# Mutating a nanobody against a GNAT family N-acetyltransferase

The target is a GNAT family N-acetyltransferase from Bacillales.

Target sequence: MQRAGGNKSGRAVGYVIIAGLTNPHGSIELMRITISAKGKGYGRRVLRQVKRWAFEEQQAHRLWLDVKEENERALNLYLSEGFVIEGKLRECLKTGERYESLLVLSMLSSEYRD

Starting nanobody: QVQLQESGGGLVQAGGSLRLSCAASGNTSNVYSYGWYRQAPGKERELVASIVSDGSPLYADSVKGRFTISRDNAKNTVYLQMNSLKPEDTAVYYCAAIEVIGGSPYPSQREVKDYWGQGTQVTVSS

The two are predicted to dock like this:
Amino acid sequence: MQRAGGNKSGRAVGYVIIAGLTNPHGSIELMRITISAKGKGYGRRVLRQVKRWAFEEQQAHRLWLDVKEENERALNLYLSEGFVIEGKLRECLKTGERYESLLVLSMLSSEYRD
Amino acid sequence: QVQLQESGGGLVQAGGSLRLSCAASGNTSNVYSYGWYRQAPGKERELVASIVSDGSPLYADSVKGRFTISRDNAKNTVYLQMNSLKPEDTAVYYCAAIEVIGGSPYPSQREVKDYWGQGTQVTVSS
Repeated sequence: MQRAGGNKSGRAVGYVIIAGLTNPHGSIELMRITISAKGKGYGRRVLRQVKRWAFEEQQAHRLWLDVKEENERALNLYLSEGFVIEGKLRECLKTGERYESLLVLSMLSSEYRD
Repeated sequence: QVQLQESGGGLVQAGGSLRLSCAASGNTSNVYSYGWYRQAPGKERELVASIVSDGSPLYADSVKGRFTISRDNAKNTVYLQMNSLKPEDTAVYYCAAIEVIGGSPYPSQREVKDYWGQGTQVTVSS
């Protein structure tokens, strides 16, 4: 799935990429969510559309994603929207001289509301 | 590396139909998805419809049931059939292609490149 593109110099920029549509285990992966519109609730609106599409239209069993542990804004958004932390990929990314971890979050169809 | 050319825009009365075309050229072998976006004056560019390589479409709520996205892989062309048009559909419509470049096993870490057409105007008169 794609959303409008652009930059911060006066235009909203954002898109969402989803994969796993033919996954035999019913797992849909949210590969990318890029939110450029600051403080407008745009990311939450898009995430709700993705959840509805995945569980209501695609009949997925599971919708999942990963996020950097230090990305507090995105993590708080996912948690507040009902995603559950499944685990931590410890120090799986090297960024310069430091290592960063990814959190894996998911939502099951039985947990989806709306 | 990917060039996109939209066509099919124009003036139409409310309730009418238009079909937009997006011809893709260049090296399209790594394009993951194509999409249609629109931007009305004073508003943000928004997704209208998208289609990934497996052919599964996704639509914005405002166009569901009225618009249909499709691909002709032989012609490297993506279409947007727009029916039951409303004045609120008036906008510049852009075609976009998304390449996923990186092979990271972590979805959030894959690199993405986006390509855009120049846009085609759709005007729906009441």

All structures and binding effects here are computed, and none has been tested experimentally.

## Round 1: V112->Y

The binder's V112, in CDR3, rests against target Y15 and I17. Does binding get worse or better with V112->Y?

Prediction: Worse, most likely, so the starting design remains the incumbent. No reliable binding pose emerges, leaving the cause uncertain, though tyrosine may be too bulky here.

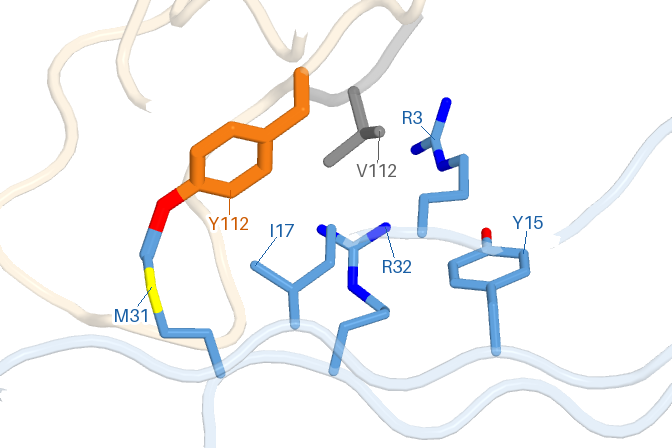
V112->Y near target Y15, I17 and R32, with the old side chain gray, the new one orange and target residues blue. Throughout, dashed lines are the polar contacts of just the one model drawn; the text follows the consensus of the predictions, so the two can differ.

## Round 2: S33->V

In CDR1, S33 hydrogen-bonds to target Q2. Is S33->V worth pursuing?

Prediction: Yes, it is expected to bind better and becomes the incumbent. Valine finds no lasting partner, but binder Y32 gains contact with target M1, and binder D114 with target Y15. The benefit may be indirect, through the shape of the loop.

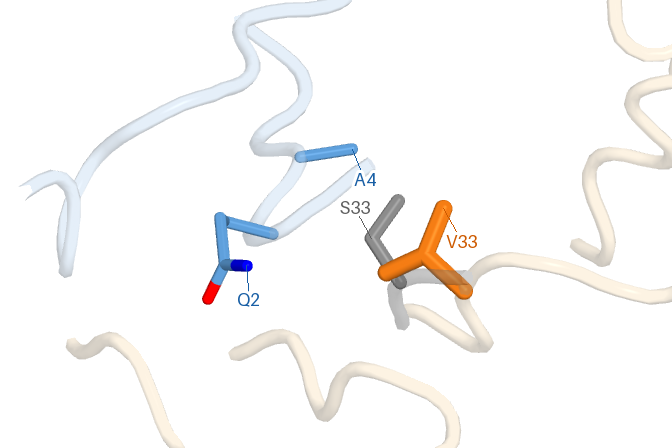
S33->V beside target Q2 and A4.

## Round 3: S56->L/P57->K

Neither S56 nor P57, in CDR2, touches the target consistently. Should I prioritize S56->L/P57->K?

Prediction: Yes, modelled binding rises, and both mutations are kept. L56 meets target L21, K57 has no regular partner, and binder D114 gains a hydrogen bond to target Y15. The hydrophobic leucine pairing plausibly helps, but this round cannot separate the two mutations.

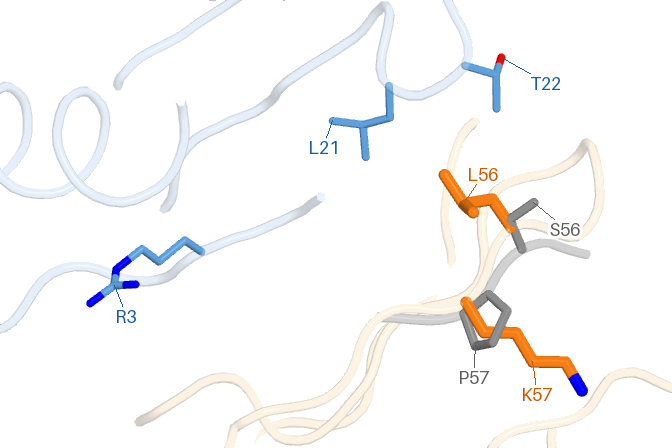
S56->L/P57->K with target R3, L21 and T22.

## Round 4: S50->H

S50, in CDR2, has no persistent target contact. Does S50->H weaken or strengthen binding?

Prediction: It most likely weakens it greatly. Histidine reaches target M1, but the nanobody shifts, separating its E44 from target G10 and breaking its D114 hydrogen bond to target Y15. The ring may fit poorly where serine sat.

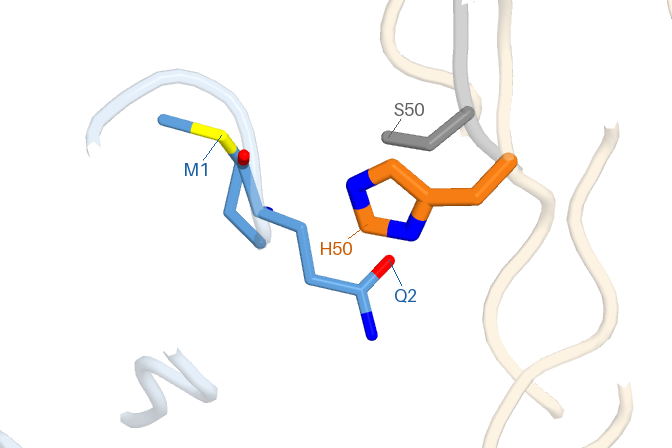
S50->H near target M1 and Q2.

## Round 5: Y32->N/Q109->H

CDR1's Y32 lies against target I17 and hydrogen-bonds to the I18 backbone, while CDR3's Q109 touches target L93. Is Y32->N/Q109->H worth pursuing?

Prediction: No, it is expected to bind worse. N32 keeps I17 but loses the hydrogen bond, and H109 touches target K68 as well as L93. The pose moves, parting binder L56 from target L21. Losing the aromatic ring may matter, though either mutation could be responsible.

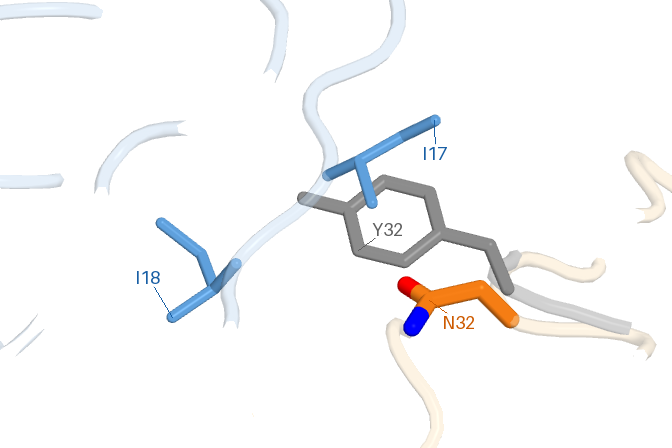
Y32->N at target I17 and I18, with the old binder overlaid on the new pose.

## Round 6: S50->G/D114->Y

Binder S50 lacks a regular partner, whereas CDR3's D114 touches and hydrogen-bonds to target Y15. Should S50->G/D114->Y be a priority?

Prediction: No, computed binding falls. Y114 keeps both interactions and adds target A12. However, the binder repositions, losing its Y32 hydrogen bond to target I18 and its L56 contact with target L21, which may outweigh the gain.

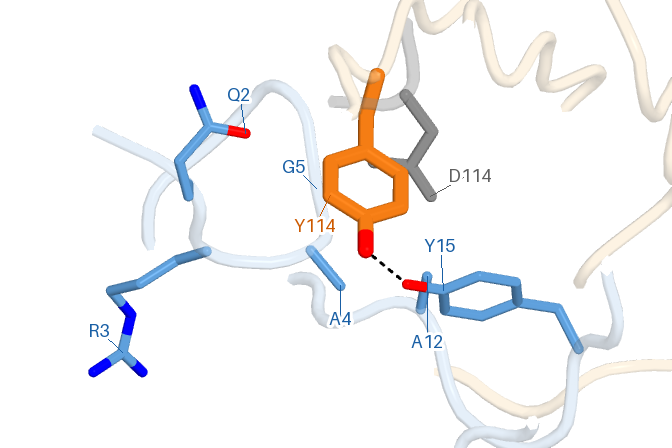
D114->Y among target residues including A12 and Y15.

## Round 7: S50->G

Is binding worse or better with S50->G alone, which removes a binder side chain that has no stable target contact?

Prediction: Much worse, most likely. Glycine also finds no partner, and the binder's E44 contact and D114 hydrogen bond disappear, as with histidine. Serine may therefore support the binder's own structure. By comparison, D114->Y appears to have softened the damage in round 6.

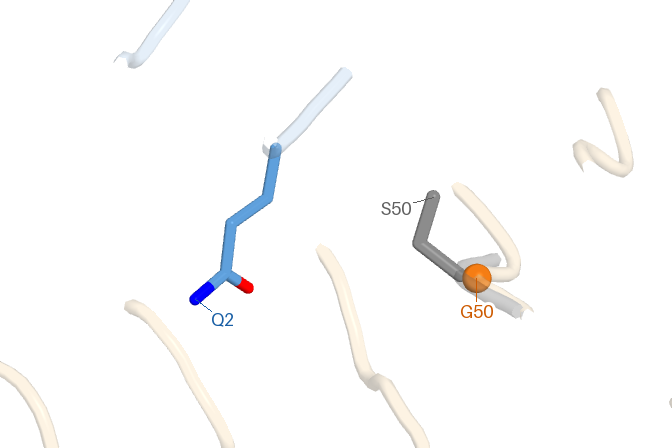
S50->G with target Q2.

## Round 8: D54->G

In the incumbent, CDR2's D54 makes no sustained contact with the target. Is D54->G worth pursuing?

Prediction: Yes, it is predicted to bind far better and becomes the incumbent. Glycine only grazes target L21, W53 and Q58, but the nanobody resettles. Its V33 now meets target Y15 and I17, its Y32 trades the I18 hydrogen bond for contact with target A19, and its L56 leaves target L21. A smaller, more flexible residue may let CDR2 settle against this largely hydrophobic surface.

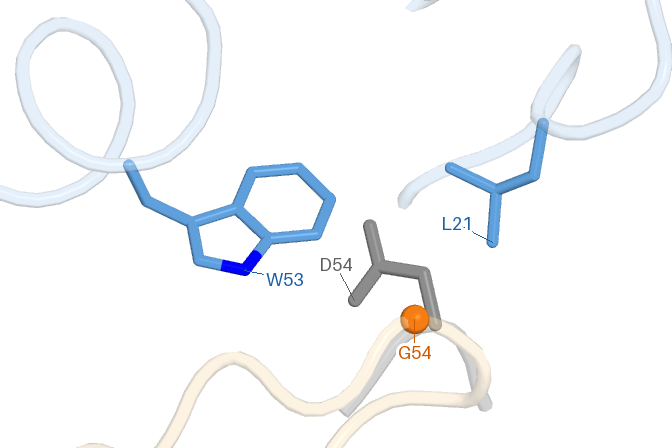
D54->G near target L21 and W53, with the old binder superimposed on the new pose.

## Round 9: L56->G

Binder L56 now nestles against target V50 and W53. Should I prioritize L56->G?

Prediction: No, modelled binding falls sharply. Glycine merely brushes W53, while binder V52 loses target I18 and binder Y37 loses target A12. Leucine probably anchors CDR2 on this hydrophobic stretch of helix.

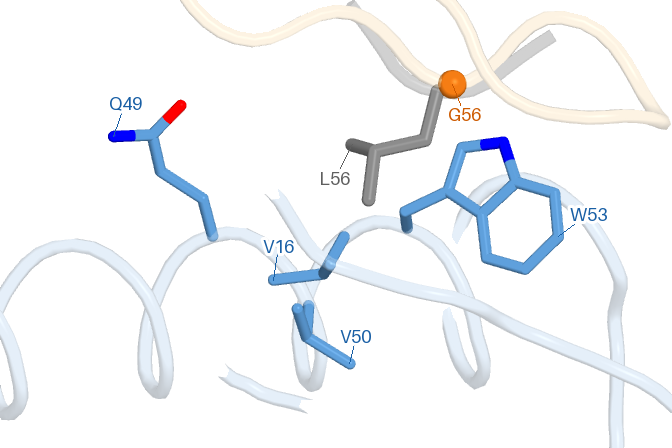
L56->G with target V16, Q49, V50 and W53.

## Round 10: R110->K

CDR3's R110 forms a salt bridge with target E29, touches M31 and hydrogen-bonds through its own backbone to R32. Does R110->K make binding worse or better?

Prediction: Most likely neither, so the incumbent stays. Lysine loses the salt bridge but keeps the other interactions, suggesting that the charge pair adds little.

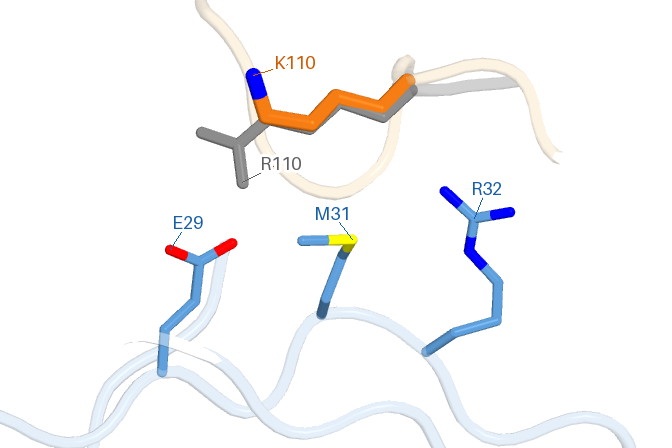
R110->K beside target E29, M31 and R32.

## Round 11: L56->S

Binder L56 covers target V50 and W53. Is L56->S, a return to the starting residue, worth pursuing?

Prediction: No, it is expected to bind far worse. Serine holds no contact, the pose changes, and CDR1 loses packing against target Y15, I17 and A19. Like glycine, serine seems too small to cover the helix patch. With binder K57 still present, this isolates leucine's value in the incumbent.

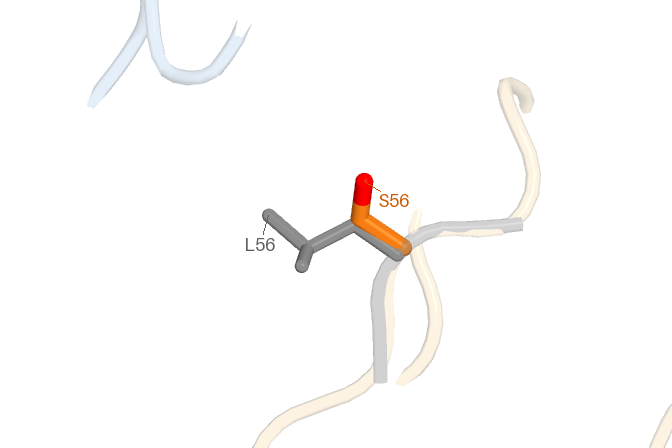
L56->S with the old binder overlaid on the new pose and no target residue near enough to draw.

## Round 12: Y106->R/P107->F

In CDR3, Y106 lies on target L89, C92, L93 and L102. Its neighbor P107 fits against target E29, M31, W64 and D66, with a backbone hydrogen bond to R32. Should I prioritize Y106->R/P107->F?

Prediction: No, computed binding drops. R106 keeps L89 and L102 and forms a salt bridge with target D66, while F107 touches target A19, E29 and M31. Binder S108 loses its packing and backbone hydrogen bond with D66, so the new charge pair apparently cannot repay the disturbed fit.

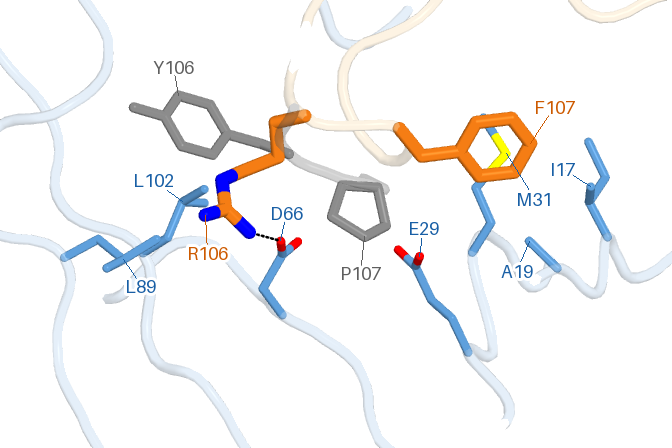
Y106->R/P107->F with target A19, E29, M31, D66, L89 and L102.

## Round 13: P107->F

Binder P107 occupies the site around target M31 and W64. Is binding worse or better with P107->F alone?

Prediction: Far worse, most likely. Phenylalanine moves onto target L89, C92, L93 and L102, displacing binder Y106. Proline's compact, rigid ring probably keeps the loop aligned. Y106->R seems to have cushioned this mutation in round 12, which need not make it useful alone.

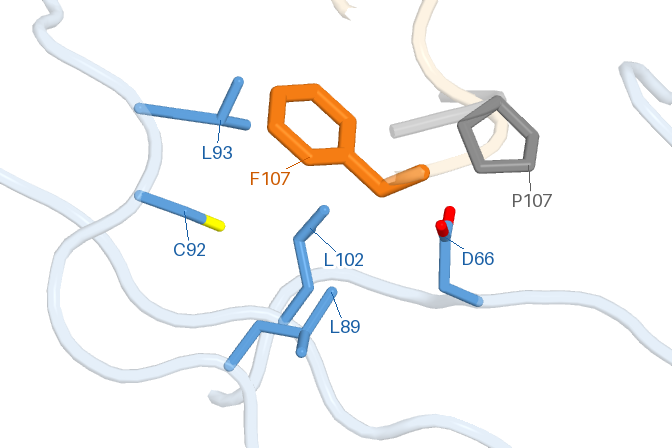
P107->F at target L89, C92, L93 and L102, with the old binder superimposed on the new pose.

## Round 14: G54->N

Binder G54 only skims target L21, W53 and Q58. Is G54->N worth pursuing?

Prediction: No, it is predicted to bind worse. Asparagine gains no lasting contact, and binder L56 loses target V50. Since both aspartate and neutral asparagine trail glycine, size or backbone freedom seems to matter beyond charge.

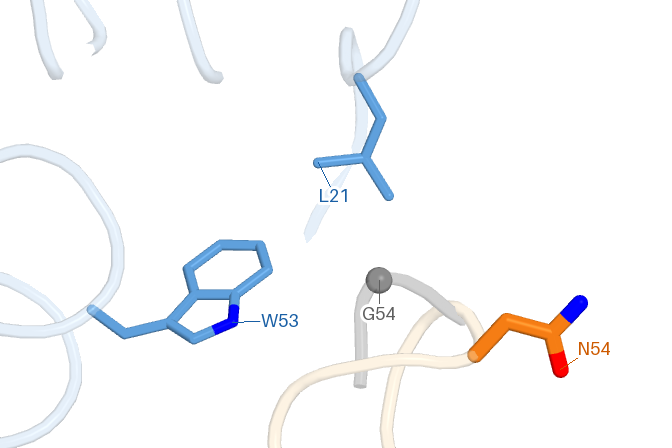
G54->N near target L21 and W53.

## Round 15: P107->I

Binder P107 sits against target E29, M31, W64 and D66. Does P107->I deserve priority?

Prediction: No, modelled binding falls steeply. Isoleucine moves to target L89 and L102, and binder Y106 loses target L89 and L93. This echoes phenylalanine and suggests that hydrophobicity cannot replace proline's shape.

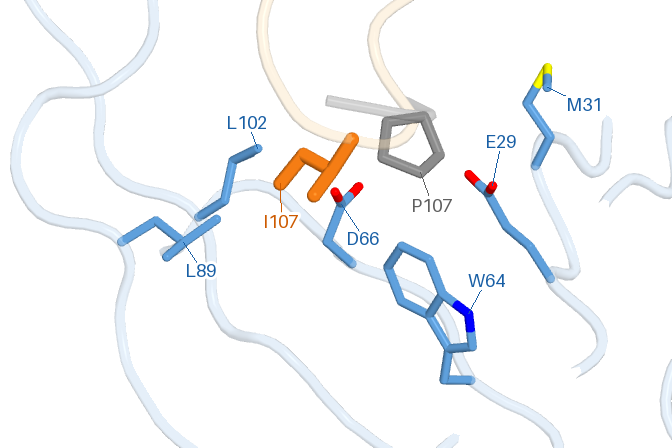
P107->I with target E29, M31, W64, D66, L89 and L102.

## Round 16: Y106->F

Binder Y106 spans target L89, C92, L93 and L102. Does Y106->F weaken or strengthen binding?

Prediction: Most likely neither, and tyrosine stays. Phenylalanine keeps the same partners, while binder W116 picks up target R3. The ring appears sufficient for this hydrophobic patch without the hydroxyl.

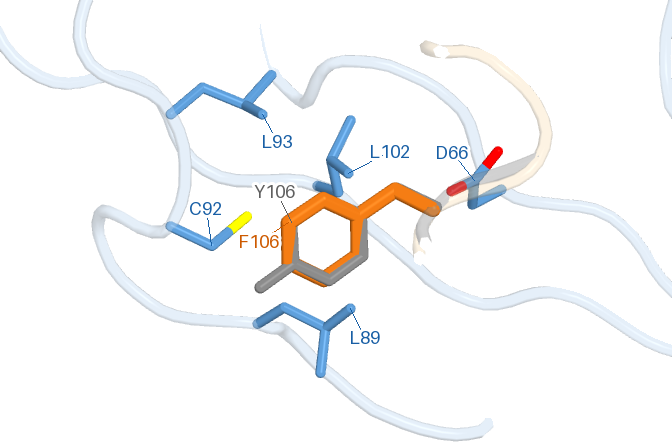
Y106->F against target L89, C92, L93 and L102.

## Round 17: R110->Q

Binder R110 pairs with target E29 and also contacts M31 and R32. Is R110->Q worth pursuing?

Prediction: Not for binding, which is expected to stay about the same. Glutamine loses the salt bridge but retains the M31 packing and backbone hydrogen bond to R32. As with lysine, those interactions seem to suffice.

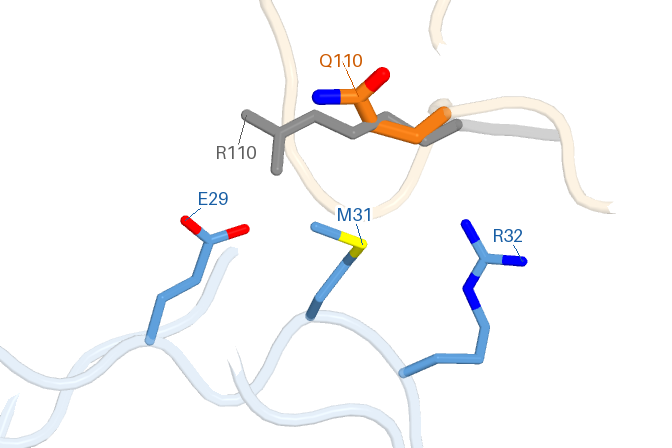
R110->Q beside target E29, M31 and R32.

## Which design comes out best?

The final incumbent carries S33->V/D54->G/S56->L/P57->K. It is predicted to bind far better than the start, with a confidently modelled interface.

Final nanobody: QVQLQESGGGLVQAGGSLRLSCAASGNTSNVYVYGWYRQAPGKERELVASIVSGGLKLYADSVKGRFTISRDNAKNTVYLQMNSLKPEDTAVYYCAAIEVIGGSPYPSQREVKDYWGQGTQVTVSS

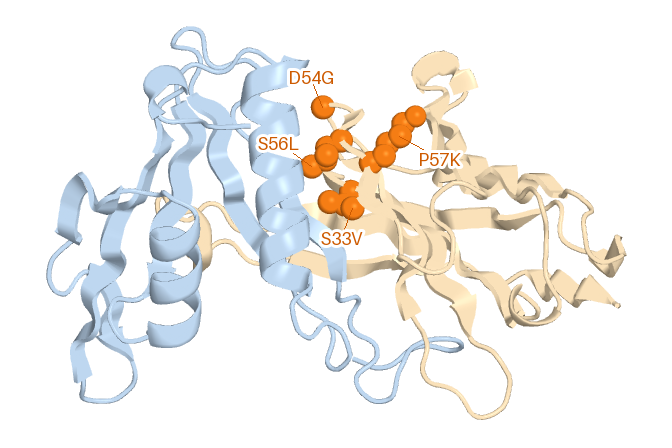
The final complex, with the target pale blue, the binder pale orange and side chains that differ from the start as orange spheres.

## What does this target want from a binder?

In CDR3, the predictions favor an aromatic ring at 106 on the target's leucine-rich patch, and proline at 107 against target M31 and W64, with binder S108 hydrogen-bonding to target D66. Position 110 accepts arginine, lysine or glutamine.

In CDR2, they favor leucine at 56 against target V50 and W53, glycine at 54 and serine at 50. The contribution of binder K57 is never isolated. In CDR1, they favor valine at 33 on target Y15 and I17 and, less certainly, tyrosine at 32.

They argue against phenylalanine or isoleucine at 107, glycine or serine at 56, aspartate or asparagine at 54, histidine or glycine at 50 and, tentatively, tyrosine at 112. Overall, they favor hydrophobic coverage and the loop shapes that permit it over salt bridges from CDR3.